The target is the Metanogen output domain-containing protein.

Target sequence: MTEIKDSELPNNPVEAQGMLIKAFYMKFGKDALPLIREICGKQGRALGLKIKKKLPDTKLTTVAKAFAQTYDPSEVKIVSLSEDQFRIRGTACPFGLENTSRELCEAVMEIDCEYFRAAVSDKINLTITSTIAAGDSYCEASYMIGEEKKK

Starting binder sequence: QKKFHFYVALFQFFAAEFEELFPEVSPYLDDDIKKLFESMFKLLQDDFDDIIKKFEDDDDDEDKEDELVDKLIILIQYLTFLIMLLEFVKRQQ

Structure prediction before any mutation:
Amino acid sequence: MTEIKDSELPNNPVEAQGMLIKAFYMKFGKDALPLIREICGKQGRALGLKIKKKLPDTKLTTVAKAFAQTYDPSEVKIVSLSEDQFRIRGTACPFGLENTSRELCEAVMEIDCEYFRAAVSDKINLTITSTIAAGDSYCEASYMIGEEKKK
Amino acid sequence: QKKFHFYVALFQFFAAEFEELFPEVSPYLDDDIKKLFESMFKLLQDDFDDIIKKFEDDDDDEDKEDELVDKLIILIQYLTFLIMLLEFVKRQQ
Repeated sequence: MTEIKDSELPNNPVEAQGMLIKAFYMKFGKDALPLIREICGKQGRALGLKIKKKLPDTKLTTVAKAFAQTYDPSEVKIVSLSEDQFRIRGTACPFGLENTSRELCEAVMEIDCEYFRAAVSDKINLTITSTIAAGDSYCEASYMIGEEKKK
Repeated sequence: QKKFHFYVALFQFFAAEFEELFPEVSPYLDDDIKKLFESMFKLLQDDFDDIIKKFEDDDDDEDKEDELVDKLIILIQYLTFLIMLLEFVKRQQ
């Protein structure tokens, strides 16, 4: 059962993106995830490069505050913010991924991961500690600047 | 001023590429996925037209440039998505 009624069509391009990604994942399952991750990552990188040009510096604190300001403050809370860690919690999924899967959320979140990599540092790592996509009551993401030592 | 018109030209170019490519990909798509692509493209075109109109009505040029770049990013990524989707569905056959 996948037919979309006219009353259920998206009202803006971002809503359309979310619905497209969900429909593609529902049809092709896990095989779609590499493609979803790639298009989301490219979008995120482009957005990150754009904001980098508009901000006074590339510090995680600067970029994280700009990022959080794009959300409704009643739906998003900064849990912690330092020079090397940013944790943020949200009670609504901006992509509409409720009750889909954790792995879909992780693929789509390449948008935000690559956003911070482009605007702050390629050494940013994203961890999703909870997600509404998997049925959790809220989303929580942690961005850490880190290096793996090489020998 | 010149950056805005450059982005307008880029949007028009990639919108034309979308219209040329989509009929080649759409036979491989379910009706629901086709409708979503068509809806996304129409919404982008509508937003593009609105941005142009507001820019001509002497709105803040910097804000309209930012809006246009946002729409351009979405359009380009969904062109990339169509290209990769064509490769993906051919491999599933």

All structures and binding effects described here are computed estimates that would need confirming by experiment.

## Mutant 1: D30E

The binder's loop residue Asp30 lay against target Lys27 and formed a salt bridge with it. D30E was predicted to weaken binding severely, and the starting design remained the parent sequence. No reliable binding mode emerged, which the contacts did not explain, since glutamate keeps the charge.

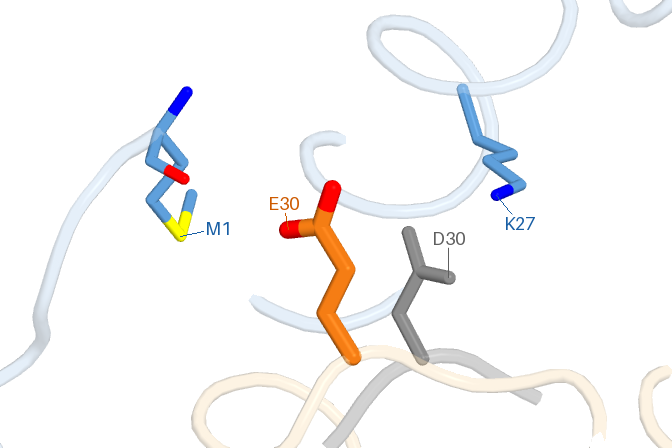
D30E near target Met1 and Lys27, with the old side chain gray, the new one orange and target residues blue. Each close-up shows one of several predicted models, with close polar atoms joined by dashes; the text follows the consensus of the predictions, so the two can differ.

## Mutant 2: M84G

Met84, on the binder's third helix, rested on target Leu35 and Glu38. M84G was predicted to be beneficial and entered the parent sequence. Glycine only grazed Leu35; elsewhere, binder Lys35 gained a salt bridge to target Glu3, and binder Phe88 left target Ala32. Removing the bulky side chain may have let the helix settle more comfortably.

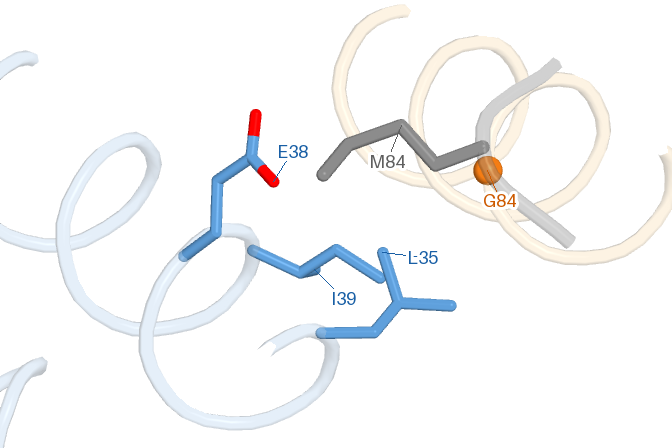
M84G beside target Leu35, Glu38 and Ile39.

## Mutant 3: D30E with Gly84

D30E was tried again on the new parent sequence, where Asp30 still paired with target Lys27. This time it was expected to help, and it was kept. Glu30 preserved the salt bridge, binder Phe37 reached target Phe24 and binder Met40 reached target Gln17, while binder Asp66 lost its polar contacts. The longer side chain may have suited a pose made possible by Gly84.

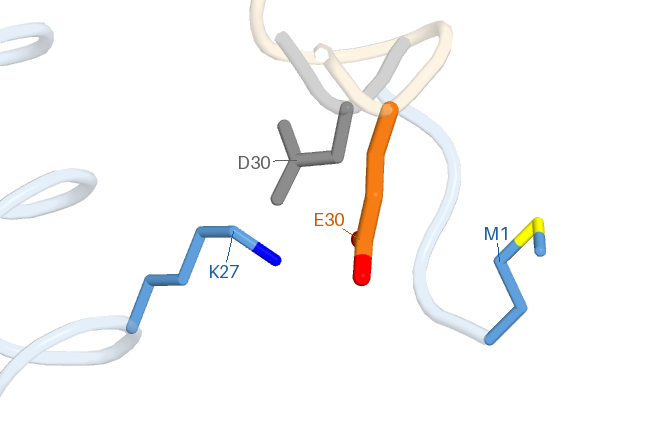
D30E with target Met1 and Lys27.

## Mutant 4: F37Y

F37Y added a hydroxyl to a ring on the binder's second helix that touched target Leu20 and Phe24. Binding was predicted to diminish sharply, so Phe37 stayed. The complex could not be modelled with confidence, perhaps because these nonpolar neighbors offered the hydroxyl no hydrogen-bond partner.

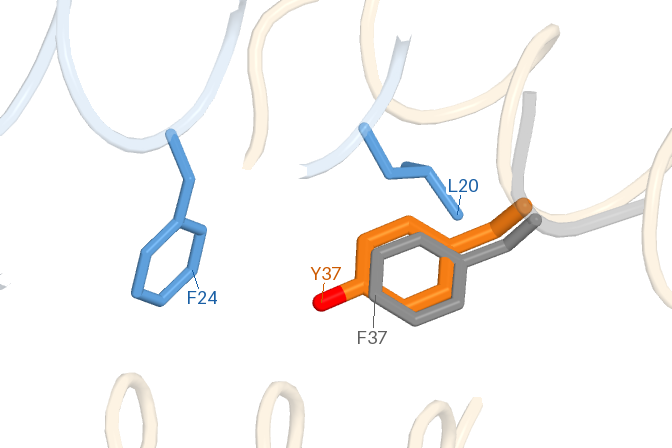
F37Y next to target Leu20 and Phe24.

## Mutant 5: L85V and V89R

On the binder's third helix, Leu85 contacted target Leu20, Phe24 and Leu35, and Val89 also met Phe24. Together, L85V and V89R were expected to hurt badly and were dropped. No dependable pose was found. Either shortening the leucine or bringing a charge to this hydrophobic patch could have been responsible.

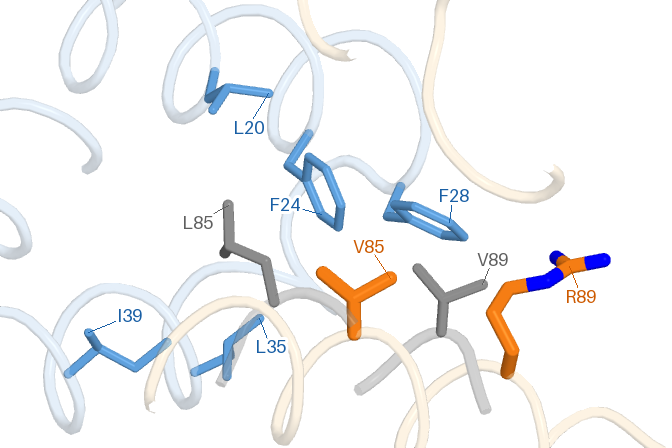
L85V and V89R laid onto the parent pose, with target Leu20, Phe24, Phe28, Leu35 and Ile39.

## Mutant 6: S39D and R91Y

Binder Ser39 sat against target Pro10, while binder Arg91 only brushed target Leu35. The pair S39D and R91Y was predicted to be strongly deleterious and was discarded. The binder's placement became uncertain. A carboxylate may have fitted poorly against the proline ring, but the two replacements were not tested separately.

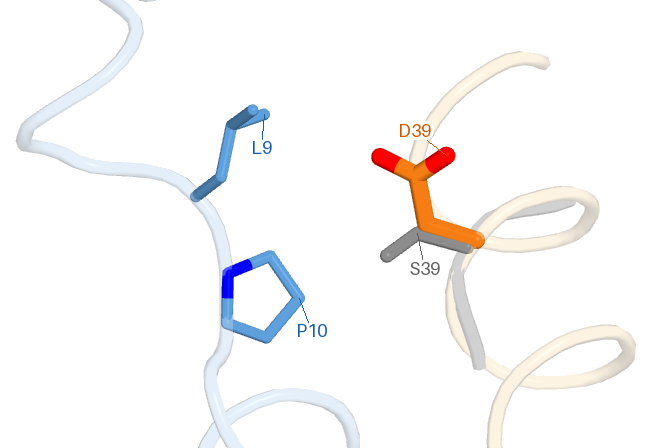
S39D near target Leu9 and Pro10.

## Mutant 7: M40A

Met40, on the binder's second helix, spanned target Pro13, Ala16 and Gln17. M40A was predicted to weaken binding greatly, and methionine was retained. Alanine scarcely reached target Ala16 and Leu20, and binder Leu85 lost target Leu35. The methyl group was probably too small to fill the space between the proteins.

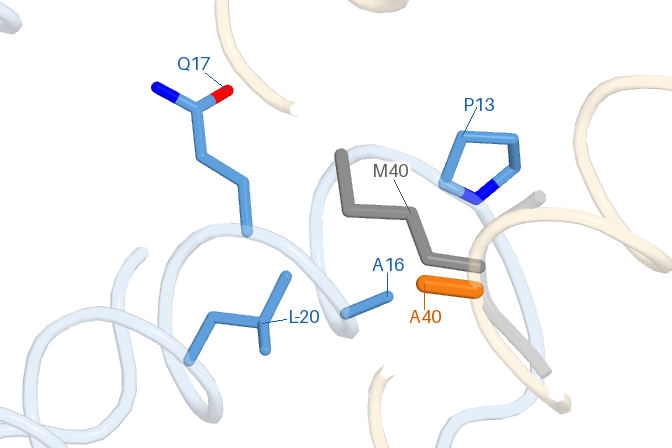
M40A facing target Pro13, Ala16, Gln17 and Leu20.

## Mutant 8: D32N

Binder Asp32 lay against Glu3 and Ile4 near the target's N-terminus. D32N was expected to hurt considerably and was not adopted. Asparagine kept both contacts and even hydrogen-bonded to the backbone of target Thr2 and Ile4, but binder Gln77 lost target Ala46 and binder Leu85 lost target Leu20. The local contacts did not account for the result.

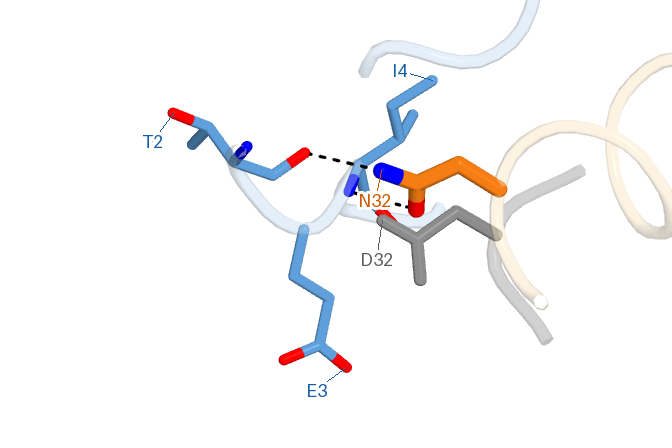
D32N alongside target Thr2, Glu3 and Ile4.

## Mutant 9: D32E

D32E lengthened the same binder side chain, next to target Glu3 and Ile4, while keeping its charge. It was predicted to be neutral, so the parent sequence kept Asp32. Glutamate touched only Ile4, and binder Leu43 regained a contact with target Pro13. Taken with D32N, this suggested that negative charge mattered more here than exact length.

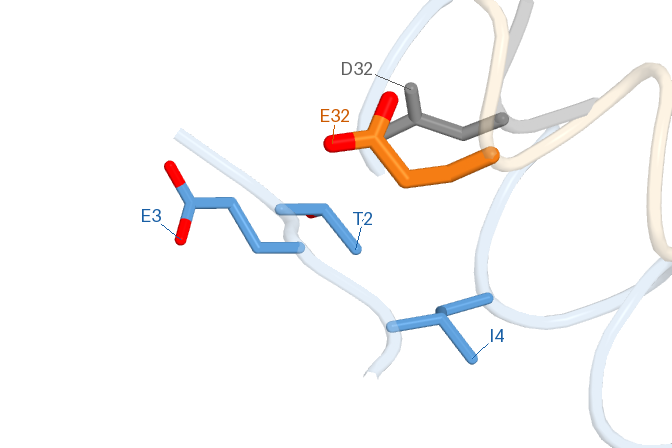
D32E alongside target Thr2, Glu3 and Ile4.

## Mutant 10: P23A and Y78G

Pro23, in the binder's first helix, had no lasting target contact, whereas Tyr78, in the third, leaned on target Pro13 and Gln17. Combined, P23A and Y78G were predicted to boost binding, and both joined the parent sequence. Neither new residue touched the target consistently, but binder Met40 gained target Leu20 and binder Leu43 gained target Pro13. Losing the tyrosine may have relieved crowding, or alanine may have steadied the first helix; their contributions could not be separated.

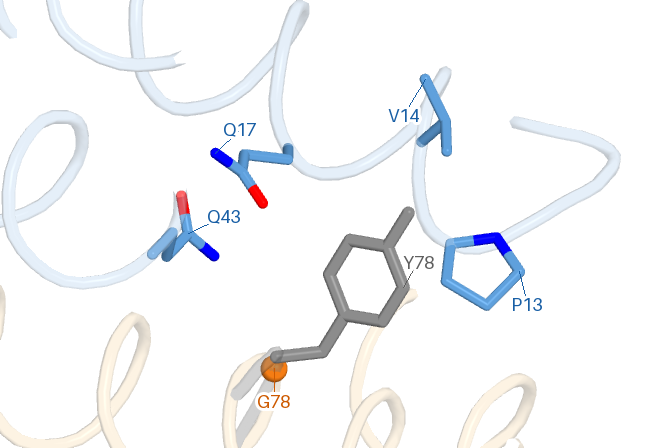
Y78G with target Pro13, Val14, Gln17 and Gln43.

## Mutant 11: F81V and F88N

Binder Phe81 nestled among target Gln17, Leu20, Ile21 and Ile39, and binder Phe88 among target Phe24, Phe28 and Leu35. Introducing F81V and F88N was predicted to diminish binding drastically, and both rings were kept. No credible complex resulted, plausibly because much hydrophobic surface was removed at once.

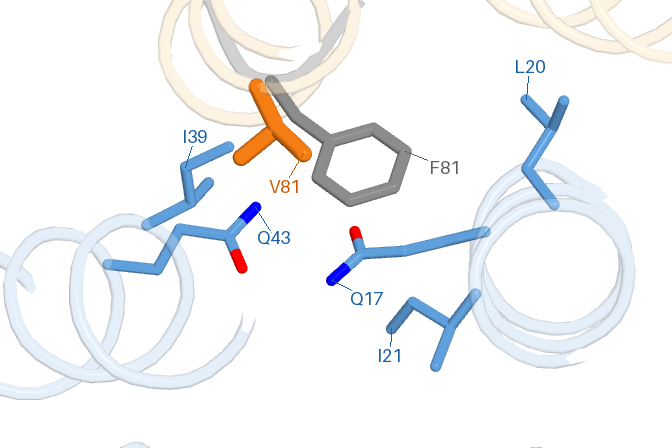
F81V laid onto the parent pose, with target Gln17, Leu20, Ile21, Ile39 and Gln43.

## Mutant 12: L36F and M40I

On the binder's second helix, Leu36 touched target Met19 and Leu20, and Met40 touched target Ala16, Gln17 and Leu20. L36F with M40I was predicted to be highly deleterious and was set aside. The pose was unreliable. Both replacements were hydrophobic, so shape was the likelier problem, whether from the larger ring or the branched isoleucine.

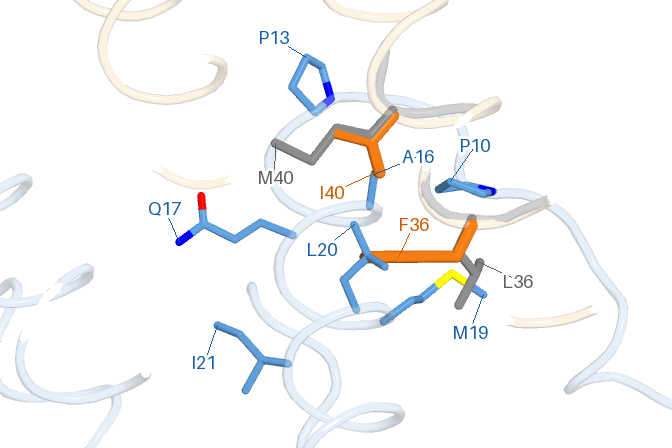
L36F and M40I laid onto the parent pose, with target residues including Ala16, Gln17, Met19 and Leu20.

## Mutant 13: M40A with Ala23 and Gly78

M40A was repeated now that binder Met40 covered target Ala16, Gln17 and Leu20. It was again expected to hurt, though less severely, and Met40 stayed. Alanine made only glancing contact with Ala16 and Leu20, while binder Phe81 lost target Leu20 and binder Leu85 lost target Leu35. In both backgrounds, methionine seemed to support packing beyond its own site.

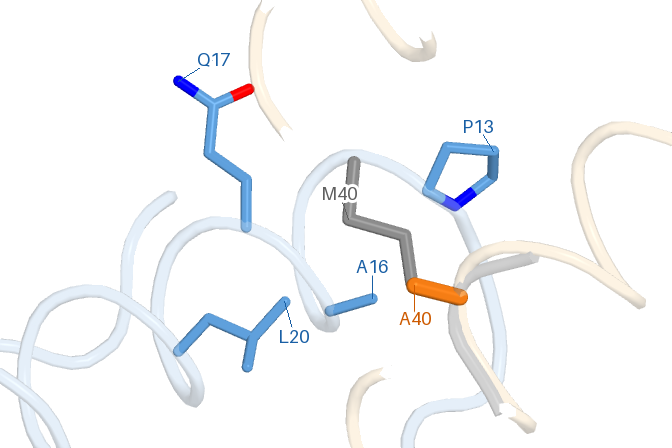
M40A opposite target Pro13, Ala16, Gln17 and Leu20.

## Mutant 14: E30L and F88Q

Binder Glu30 held the salt bridge to target Lys27, and binder Phe88 contacted target Phe24, Phe28 and Leu35. E30L plus F88Q was predicted to weaken binding markedly, leaving the parent sequence unchanged. The binder found no convincing position. Losing the charge pair, putting an amide in a nonpolar site, or both could explain this.

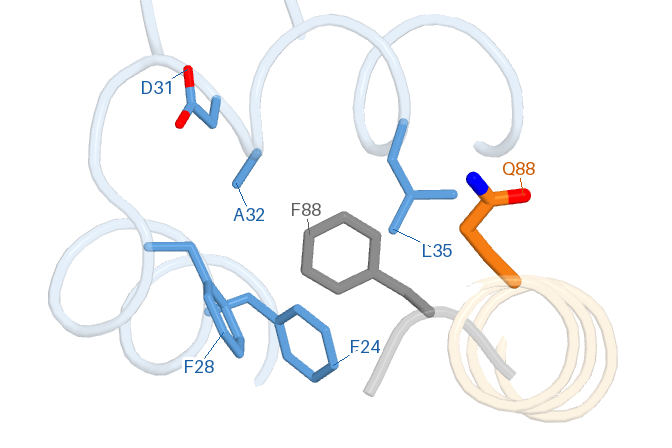
F88Q among target Phe24, Phe28, Asp31, Ala32 and Leu35.

## Mutant 15: F88I

F88I alone replaced the binder ring that met target Phe24, Phe28 and Leu35. It was expected to hurt a great deal and was not carried forward. Isoleucine touched target Leu35 and Ile39 but neither phenylalanine, and binder Leu85 lost Leu35. Hydrophobicity was apparently not enough without the reach and flat face of the ring.

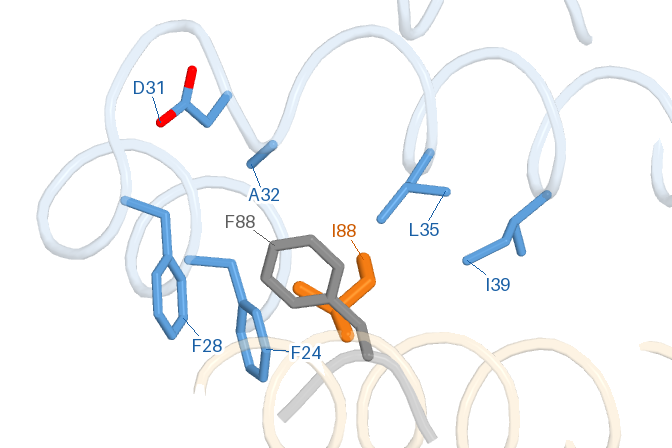
F88I with target Phe24, Phe28, Asp31, Ala32, Leu35 and Ile39.

## Mutant 16: L44M

Leu44, on the binder's second helix, rested against target Pro13. L44M was predicted to be deleterious, so leucine remained. Methionine still touched Pro13, binder Phe88 gained target Asp31 and Ala32, and binder Asp32 gained a hydrogen bond to the backbone of target Ile4. These gains left the outcome unexplained, although methionine's flexibility may have carried a cost.

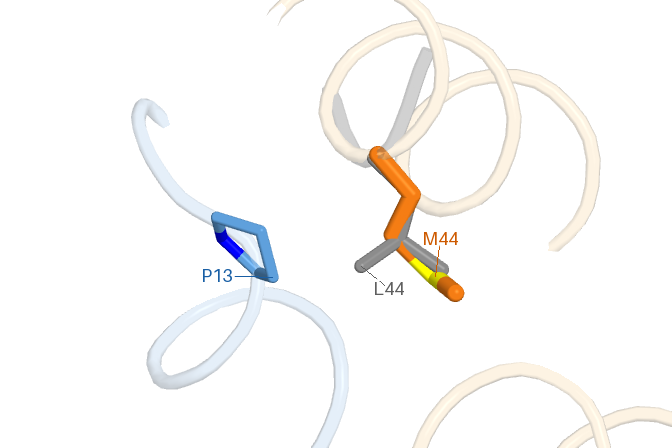
L44M against target Pro13.

## Mutant 17: L82K

Leu82, on the binder's third helix, only skimmed target Leu20. L82K was predicted to diminish binding steeply and was rejected. No trustworthy pose remained. The lysine may have brought charge too near the hydrophobic interface or disturbed the packing of the binder's own helices.

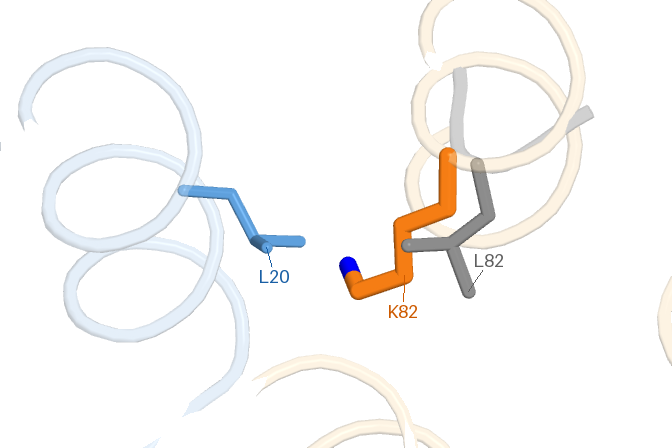
L82K near target Leu20.

## What the predictions favor

The best design was mutant 10, carrying P23A, D30E, Y78G and M84G. It had a confidently modelled interface and was predicted to bind far more strongly than the starting design.

Final binder sequence: QKKFHFYVALFQFFAAEFEELFAEVSPYLEDDIKKLFESMFKLLQDDFDDIIKKFEDDDDDEDKEDELVDKLIILIQGLTFLIGLLEFVKRQQ

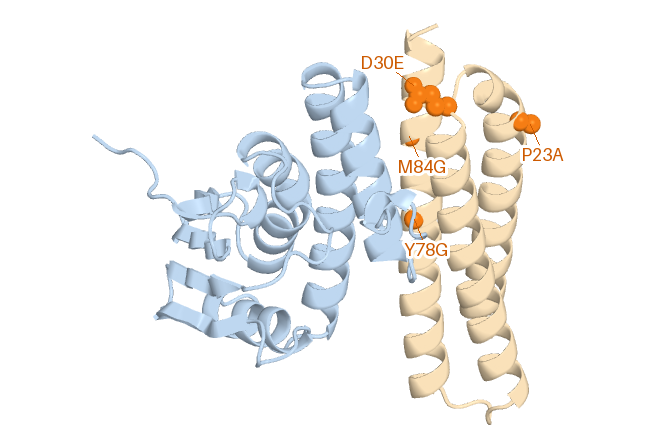
The final complex, with the target pale blue, the binder pale orange and side chains that differ from the start as orange spheres.

The predictions favor a binder that covers the target's hydrophobic surface around Leu20, Phe24, Phe28 and Leu35 with two helices. On the binder, single replacements supported phenylalanine at 37 and 88, methionine at 40 and leucine at 44 and 82. Binder Leu36, Phe81, Leu85 and Val89 also lined this surface, though they were changed only in pairs. At the edges, binder Ser39 and Leu43 met target Pro10, and binder Glu30 and Asp70 formed salt bridges with target Lys27 and Lys54.

The models also favor an acidic residue at binder position 32, and glycine at 84 and possibly 78, where large side chains proved dispensable. Glutamate at 30 was preferred only once Gly84 was present. They disfavor shrinking the side chains at 40 and 88, or adding polar or charged groups to the hydrophobic center, even one as small as a hydroxyl.